The site on this bacterial metal-sensitive transcriptional repressor posed a problem of mixed chemistry. Its helices presented a nonpolar surface of leucine, isoleucine, phenylalanine and methionine, bordered by charged side chains and ending in a terminal arginine. A binder had to cover the nonpolar surface while accommodating the polar groups around it.

The target sequence was: MKHKPKHKLISDPKESKNLILRLKKIEGQIRGIQGMIENEKYCDDVLNQISSVKSALDGVSRGLLKSHIRTCVTERIRGNDSKILEEFMTTVGYILR

The starting design, an 80-residue minibinder, was: LERLWNQLVEAMNQPEKPEEARRRFDRDLRAEKARGVSRSRLETLREGVEMARDLLRRKGEEERAAIFQDALEIVDEVLA

In silico complex, binder last:
Amino acid sequence: MKHKPKHKLISDPKESKNLILRLKKIEGQIRGIQGMIENEKYCDDVLNQISSVKSALDGVSRGLLKSHIRTCVTERIRGNDSKILEEFMTTVGYILR
Amino acid sequence: LERLWNQLVEAMNQPEKPEEARRRFDRDLRAEKARGVSRSRLETLREGVEMARDLLRRKGEEERAAIFQDALEIVDEVLA
């Protein structure tokens, strides 16, 4: 699990704030799941909520990918593409775990 | 899906046999769909594949980009 030093993940503060807000919504959904389990709610309702959280996390991952690519293109006007390409490929691999 | 992604990265580095890479990816992706992989996970794969294709095209590496173009078409069929 050793990664090379990274370029800045998100250069636009607005994008960073948006992703954090999405994660905060997911945090609330997780707390909701905790409450459903404590109150012995229906199993299929809990599983549906878990599925919703997984989908929301995938959306955050896609947003991070888009930000990463935008940053790479902006910072890599020069021809040092092989290192950035390798970092991109590694990042996508991690997201698809 | 990480294994499928790694197949494409490996094929990109050895592009001499694109038909074998395409067939393997097609078979294995359809197996993942049959196992119930979510649409959201497939959409994440699609976006990664599309971005890889576009980046390689910007570098002028068309043979490598074709690996990802083939994969993109397969993912689109599975998502349809």

All structures and outcomes described here came from prediction, and no affinity was measured. Each candidate was made by editing the best binder so far, termed the parent sequence, and was compared with it. Initially, the binder's first helix lay against target residues Phe88 to Arg97, while its third helix ran from the target's Ser55 and Arg62 towards Asp81.

The first candidate, p.Lys59Asn, was predicted to be harmless. In the third helix, Lys59 had rested against the target's Asp81, and the shorter, neutral asparagine did the same. The positive charge apparently contributed little here, and the parent sequence was retained.

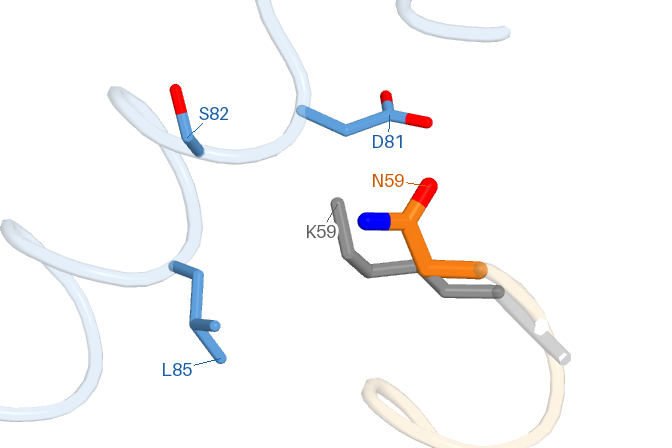
The p.Lys59Asn edit beside target Asp81, Ser82 and Leu85, with the old side chain gray, the new one orange and target residues blue. The close-ups each come from a single predicted structure, whose polar contacts are dashed; the text follows the consensus of the predictions, so the two can differ.

With p.Trp5Phe, p.Arg41Ser, p.Glu43Asp and p.Glu47Asp together, computed binding went down. Trp5, in the first helix, had packed against the target's Phe88, Met89, Val92, Gly93 and Leu96 and hydrogen-bonded to the Met89 backbone. Phenylalanine, smaller and lacking the indole NH, lost that bond along with Phe88 and Gly93. Serine could not reproduce the hydrogen bonds from Arg41 to the backbone of target Ile95, Leu96 and Arg97. Asp47 formed a salt bridge with target Arg62 in place of Lys66, while position 43 remained peripheral. No single loss could be assigned the blame.

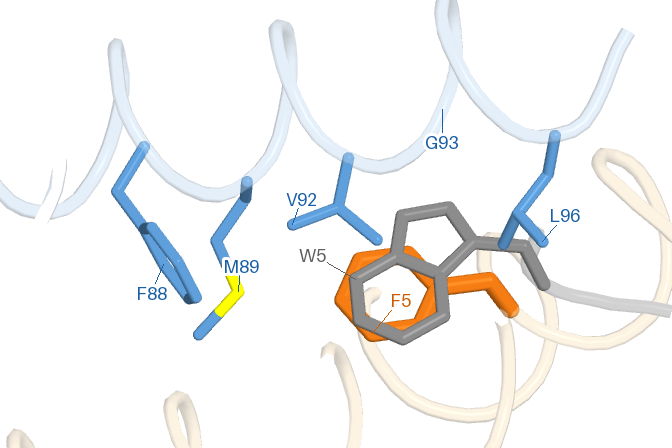
The p.Trp5Phe edit among target Phe88, Met89, Val92, Gly93 and Leu96.

The p.Glu2Gln edit left computed binding essentially unchanged and was not adopted. Near the binder's amino terminus, glutamine gave up the salt bridge to target Arg97 but hydrogen-bonded to the Gly93 backbone. It preserved the packing and the main-chain hydrogen bond to target Leu96, so the exchange of polar interactions seemed roughly even.

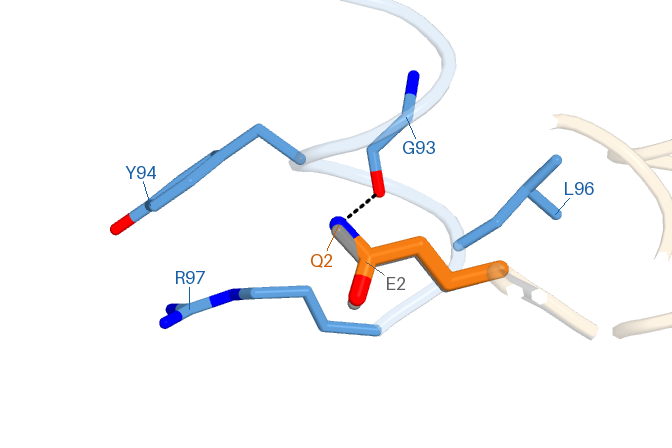
The p.Glu2Gln edit near target Gly93, Leu96 and Arg97.

The candidate carrying p.Met51Ser outperformed the parent sequence in silico. Midway along the third helix, Met51 had touched the target's Leu65, Lys66, Ile69 and Phe88. Serine kept only Ile69 and Phe88, and the binder's Leu55 lost contact with target Leu85. These reduced contacts did not explain the gain. This candidate became the parent sequence.

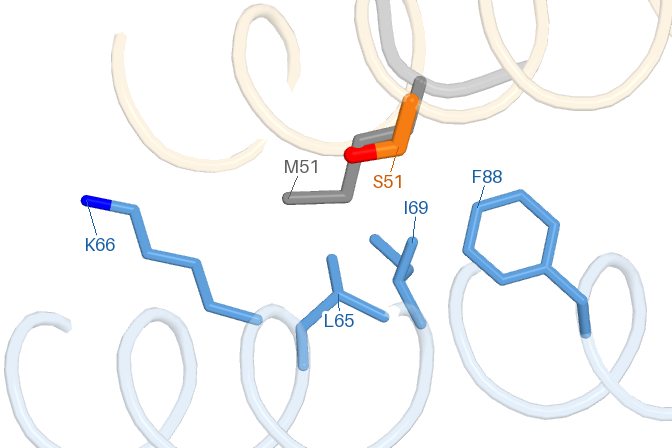
The p.Met51Ser edit facing target Leu65, Lys66, Ile69 and Phe88.

Adding p.Glu47Leu and p.Ala52Gly gave a design that was predicted to bind more tightly. Like glutamate, Leu47 lay against the target's Arg62 and Lys66, but it also reached Leu65. The long aliphatic stems of arginine and lysine can pack against a hydrophobic partner, which may have suited leucine. Gly52 lost alanine's contact with target Met89 and only grazed Phe88, while the binder's Trp5 regained packing against Phe88. Both edits were carried forward, their separate contributions unresolved.

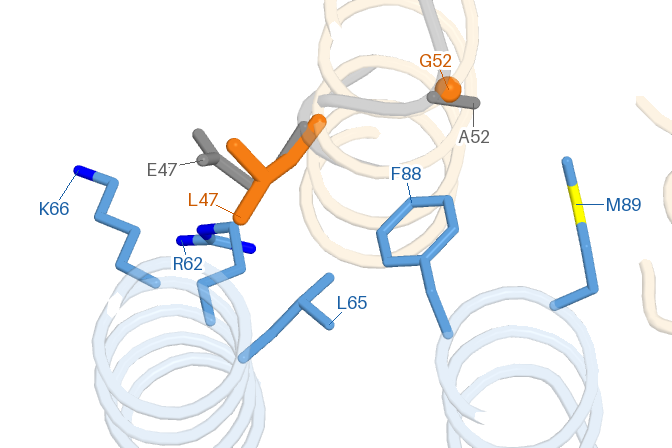
The p.Glu47Leu and p.Ala52Gly edits with target Arg62, Leu65, Lys66, Phe88 and Met89.

The pair p.Glu2Thr and p.Leu56Ala was predicted to be harmful. Short, branched threonine made only glancing contact with the target's terminal residues, forfeiting the Arg97 salt bridge and the main-chain bond to Leu96. Alanine at 56 no longer reached target Leu85. Either shortening could have contributed, and both were discarded.

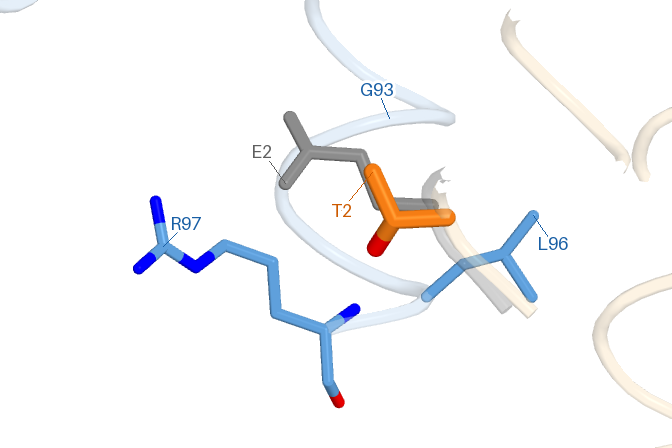
The p.Glu2Thr edit near target Gly93, Leu96 and Arg97.

When p.Glu43Val was combined with p.Leu45Lys, computed binding went down sharply, and the binder could not be placed reliably. In the parent sequence, Glu43 had formed a salt bridge with target Arg62, and Leu45 had packed against target Leu96. Removing an ion pair and putting a charge at a nonpolar contact were both plausible causes.

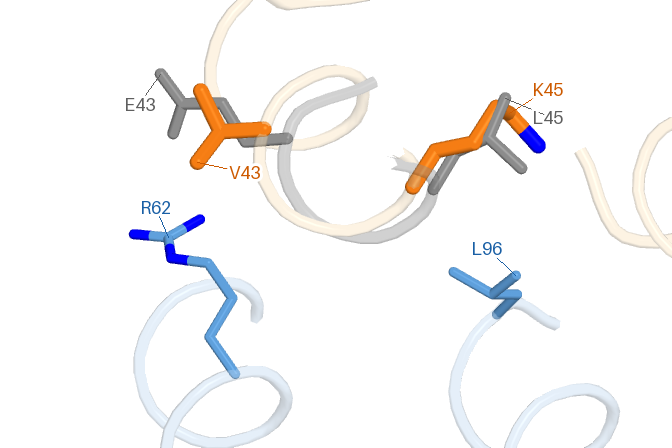
The p.Glu43Val and p.Leu45Lys edits with target Arg62 and Leu96.

A candidate with p.Glu2Tyr and p.Ser40Lys was expected to be a much weaker binder. Tyrosine still lay against target Gly93 and Arg97 but lost both the salt bridge and the main-chain bond. Ser40, in the third helix, had hydrogen-bonded to target Asp58 and Arg62, whereas lysine bonded only to Ser55. The neighboring Arg41 also lost its hold on target Ile95 and its packing on Leu96, suggesting that a long side chain disturbed this polar cluster.

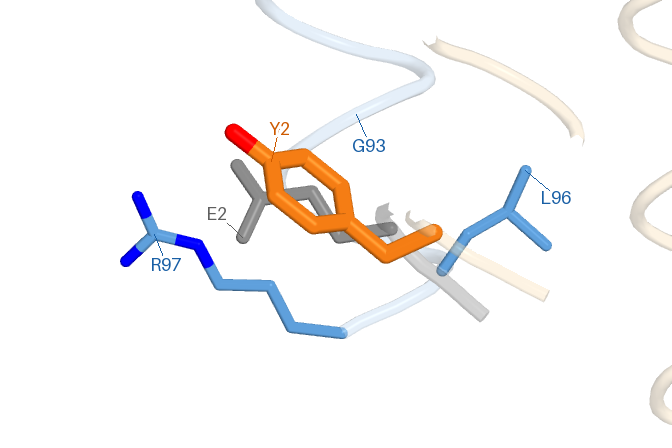
The p.Glu2Tyr edit near target Gly93, Leu96 and Arg97.

Together, p.Trp5Phe and p.Leu47Asp underperformed in silico by a wide margin. Phenylalanine again lost target Phe88, Gly93 and the bond to the Met89 backbone. Aspartate formed a salt bridge with target Arg62 but gave up leucine's packing, and the binder's Ser40 lost its hydrogen bonds to that arginine. The new ion pair may have competed with existing partners of Arg62.

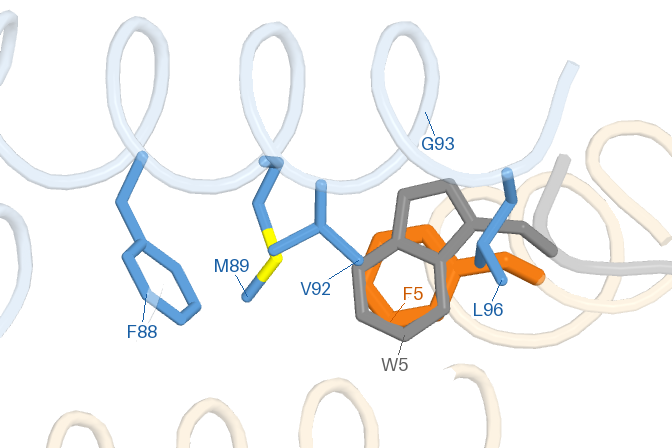
The p.Trp5Phe edit with target Phe88, Met89, Val92, Gly93 and Leu96.

The combination of p.Arg41Gln, p.Leu45Trp, p.Leu55Arg and p.Leu56Met was predicted to be very harmful and yielded no dependable model of the complex. It removed the arginine that had bonded to the target's terminal backbone and replaced the leucines that had contacted target Leu96, Phe88 and Leu85. Added bulk at 45 or charge at 55 might have been poorly accommodated, but the effects could not be separated.

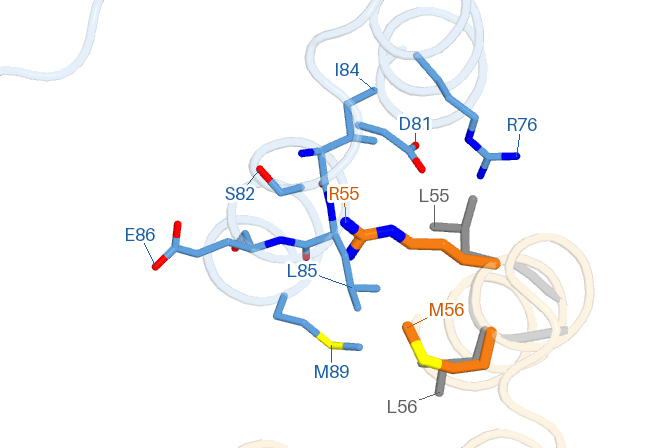
The p.Leu55Arg and p.Leu56Met edits near target Asp81, Leu85 and Met89, with the variant laid onto the parent's pose.

With p.Leu1Tyr, p.Ser51Ala, p.Leu56Lys and p.Arg58Asn, the design was predicted to bind far more weakly. Tyr1 retained the contact with target Leu96, Ala51 retained Ile69 and Phe88, and binder position 58 stayed marginal. The clearest local change was at 56, where lysine abandoned the nonpolar contact with target Leu85. Elsewhere, the binder's Met12 lost target Met89 and Arg41 lost its bond to target Ile95, so the disturbance appeared to be distributed.

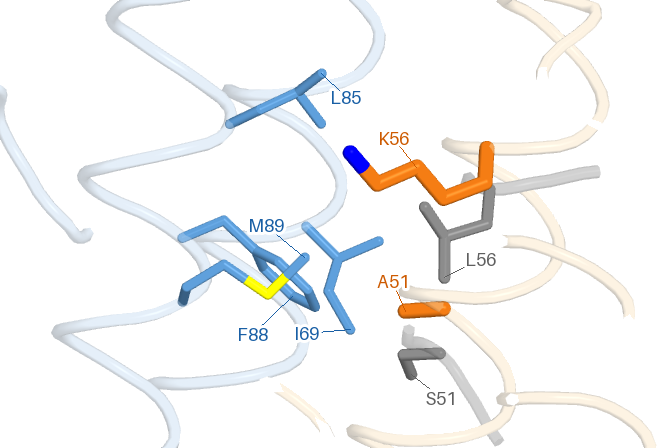
The p.Ser51Ala and p.Leu56Lys edits with target Ile69, Leu85, Phe88 and Met89.

Pairing p.Leu1Tyr with p.Phe68Gln gave a candidate that underperformed in silico. Tyrosine again took leucine's place against target Leu96. In the fourth helix, Phe68 had packed against target Met89, which polar glutamine scarcely reached, and Trp5 lost contact with target Gly93. Thinner nonpolar cover around the methionine was a reasonable explanation, although tyrosine could not be excluded.

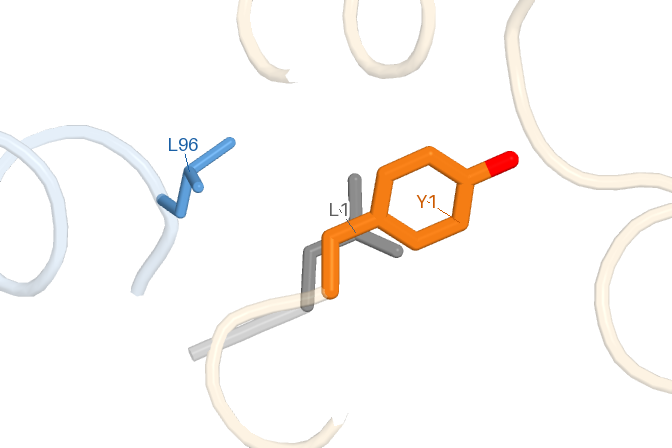
The p.Leu1Tyr edit beside target Leu96.

Computed binding went down steeply for p.Trp5Ile with p.Ser40Thr. Isoleucine kept much of tryptophan's packing but neither reached target Phe88 nor bonded to the Met89 backbone. Threonine retained hydrogen bonds to target Asp58 and, through its main chain, Arg62, but lost the side-chain bond to Arg62 and the packing on Ser55 and Asp58. Bonds from the binder's Glu2 and Arg41 to target Leu96 and Ile95, respectively, also disappeared. Conserving general chemical character was apparently insufficient for this pair.

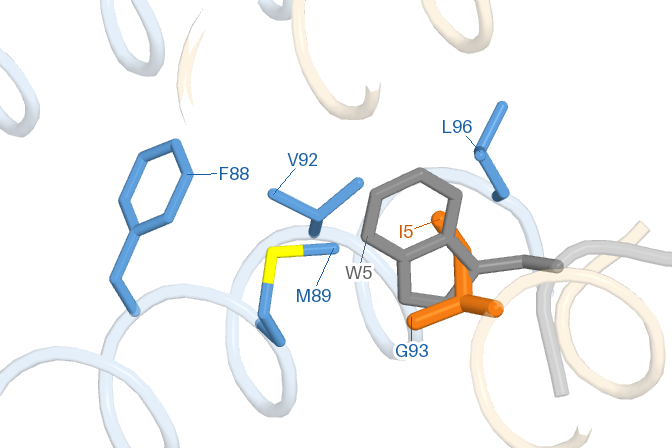
The p.Trp5Ile edit among target Phe88, Met89, Val92, Gly93 and Leu96.

The candidate bearing p.Leu47Asp and p.Ser51Met was expected to be a weaker binder. Methionine recovered target Leu65 and Lys66, though it lost Ile69. Aspartate formed salt bridges with both Arg62 and Lys66 of the target, yet Ser40 again lost its bonds to Arg62. Complementary charge at 47 thus appeared to be a poor substitute for leucine, although the edit was not isolated.

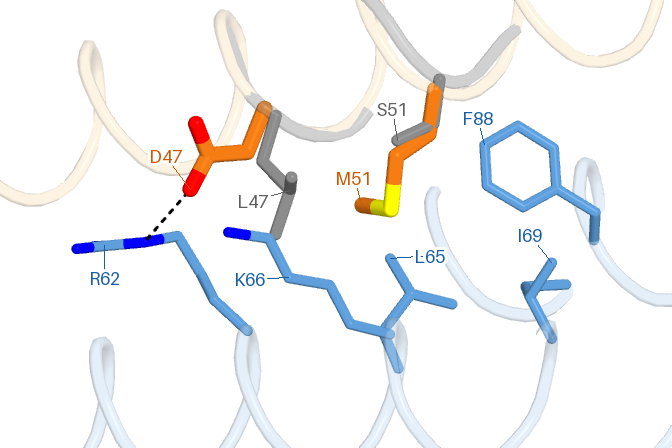
The p.Ser51Met and p.Leu47Asp edits with target Arg62, Leu65, Lys66, Ile69 and Phe88.

Introducing p.Glu2Gln, p.Pro15Leu, p.Ser51Met and p.Lys59Asn together was predicted to be helpful. Gln2 again bonded to the target's Gly93 backbone, and Asn59 replaced a salt bridge to target Asp81 with simple packing. Position 15, in a loop, made no persistent target contact with either residue. Met51 spanned target Leu65, Lys66, Ile69 and Phe88, and Leu55 gained Ile69. Fuller nonpolar packing may have helped, but serine had earlier outperformed methionine, so any preference at 51 probably depended on its surroundings. All four edits entered the parent sequence.

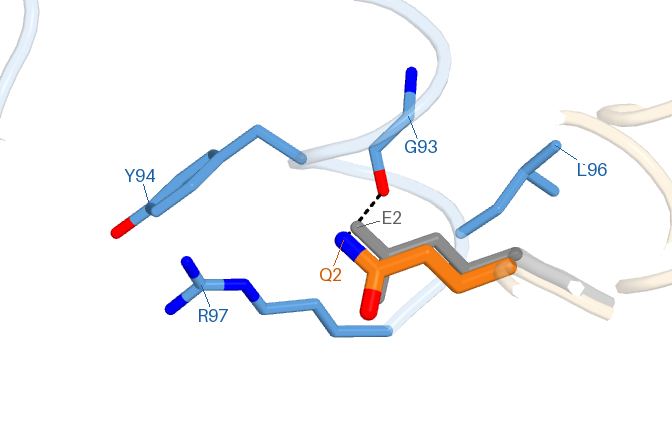
The p.Glu2Gln edit with target Gly93, Tyr94, Leu96 and Arg97.

The set p.Trp5Phe, p.Thr44Gln, p.Met51Trp and p.Leu55Met was predicted to bind much more weakly, with no reliable placement on the target. It removed the indole of Trp5 and replaced Thr44, which had hydrogen-bonded to target Arg62 and packed against Leu96. It also altered both third-helix residues lying against target Ile69 and Phe88. Crowding by Trp51 was possible, but remained conjecture.

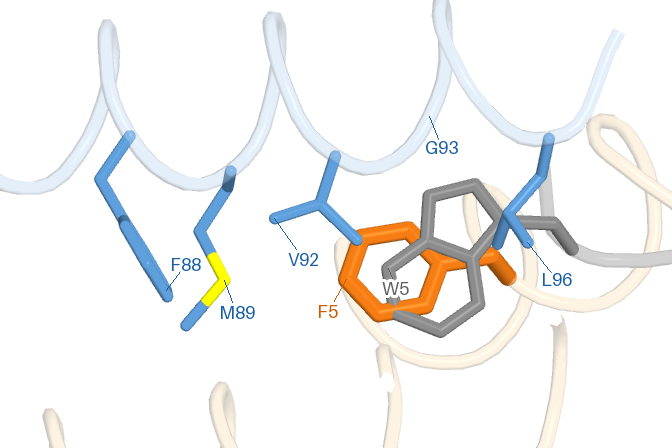
The p.Trp5Phe edit beside target Phe88, Met89, Val92, Gly93 and Leu96.

The best design therefore differed from the start by p.Glu2Gln, p.Pro15Leu, p.Glu47Leu, p.Ala52Gly and p.Lys59Asn, with methionine restored at 51. Its interface was confidently modelled, and it was expected to be a much stronger binder than the starting design.

Its sequence was: LQRLWNQLVEAMNQLEKPEEARRRFDRDLRAEKARGVSRSRLETLRLGVEMGRDLLRRNGEEERAAIFQDALEIVDEVLA

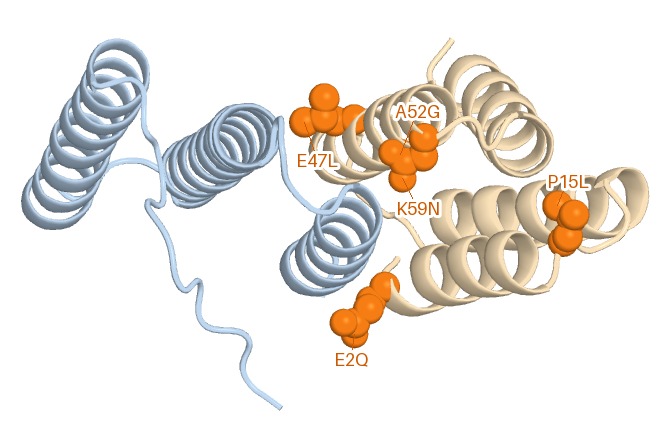
The final complex, with the target pale blue, the binder pale orange and side chains that differ from the start shown as orange spheres.

Overall, the predictions favored a nonpolar center secured by hydrogen bonds at its edges, although most evidence came from combined edits. In the binder, they favored tryptophan at 5, which covered the target from Phe88 to Leu96 and bonded to its backbone, supported by Phe68 against target Met89 and leucines at 45, 55 and 56 against target Leu96, Phe88 and Leu85. At the polar edge, they favored small hydroxyl residues, Ser40 and Thr44, beside target Arg62, and Arg41 against the target's terminal backbone. Position 2 accepted glutamate or glutamine, 59 lysine or asparagine, and 51 serine or methionine according to context, while the best designs had leucine at 47. The changes to avoid, on these predictions, were smaller residues at 5, larger ones at 40, aspartate at 47 despite its salt bridges, and charged or shortened replacements for the leucines facing the target's nonpolar surface.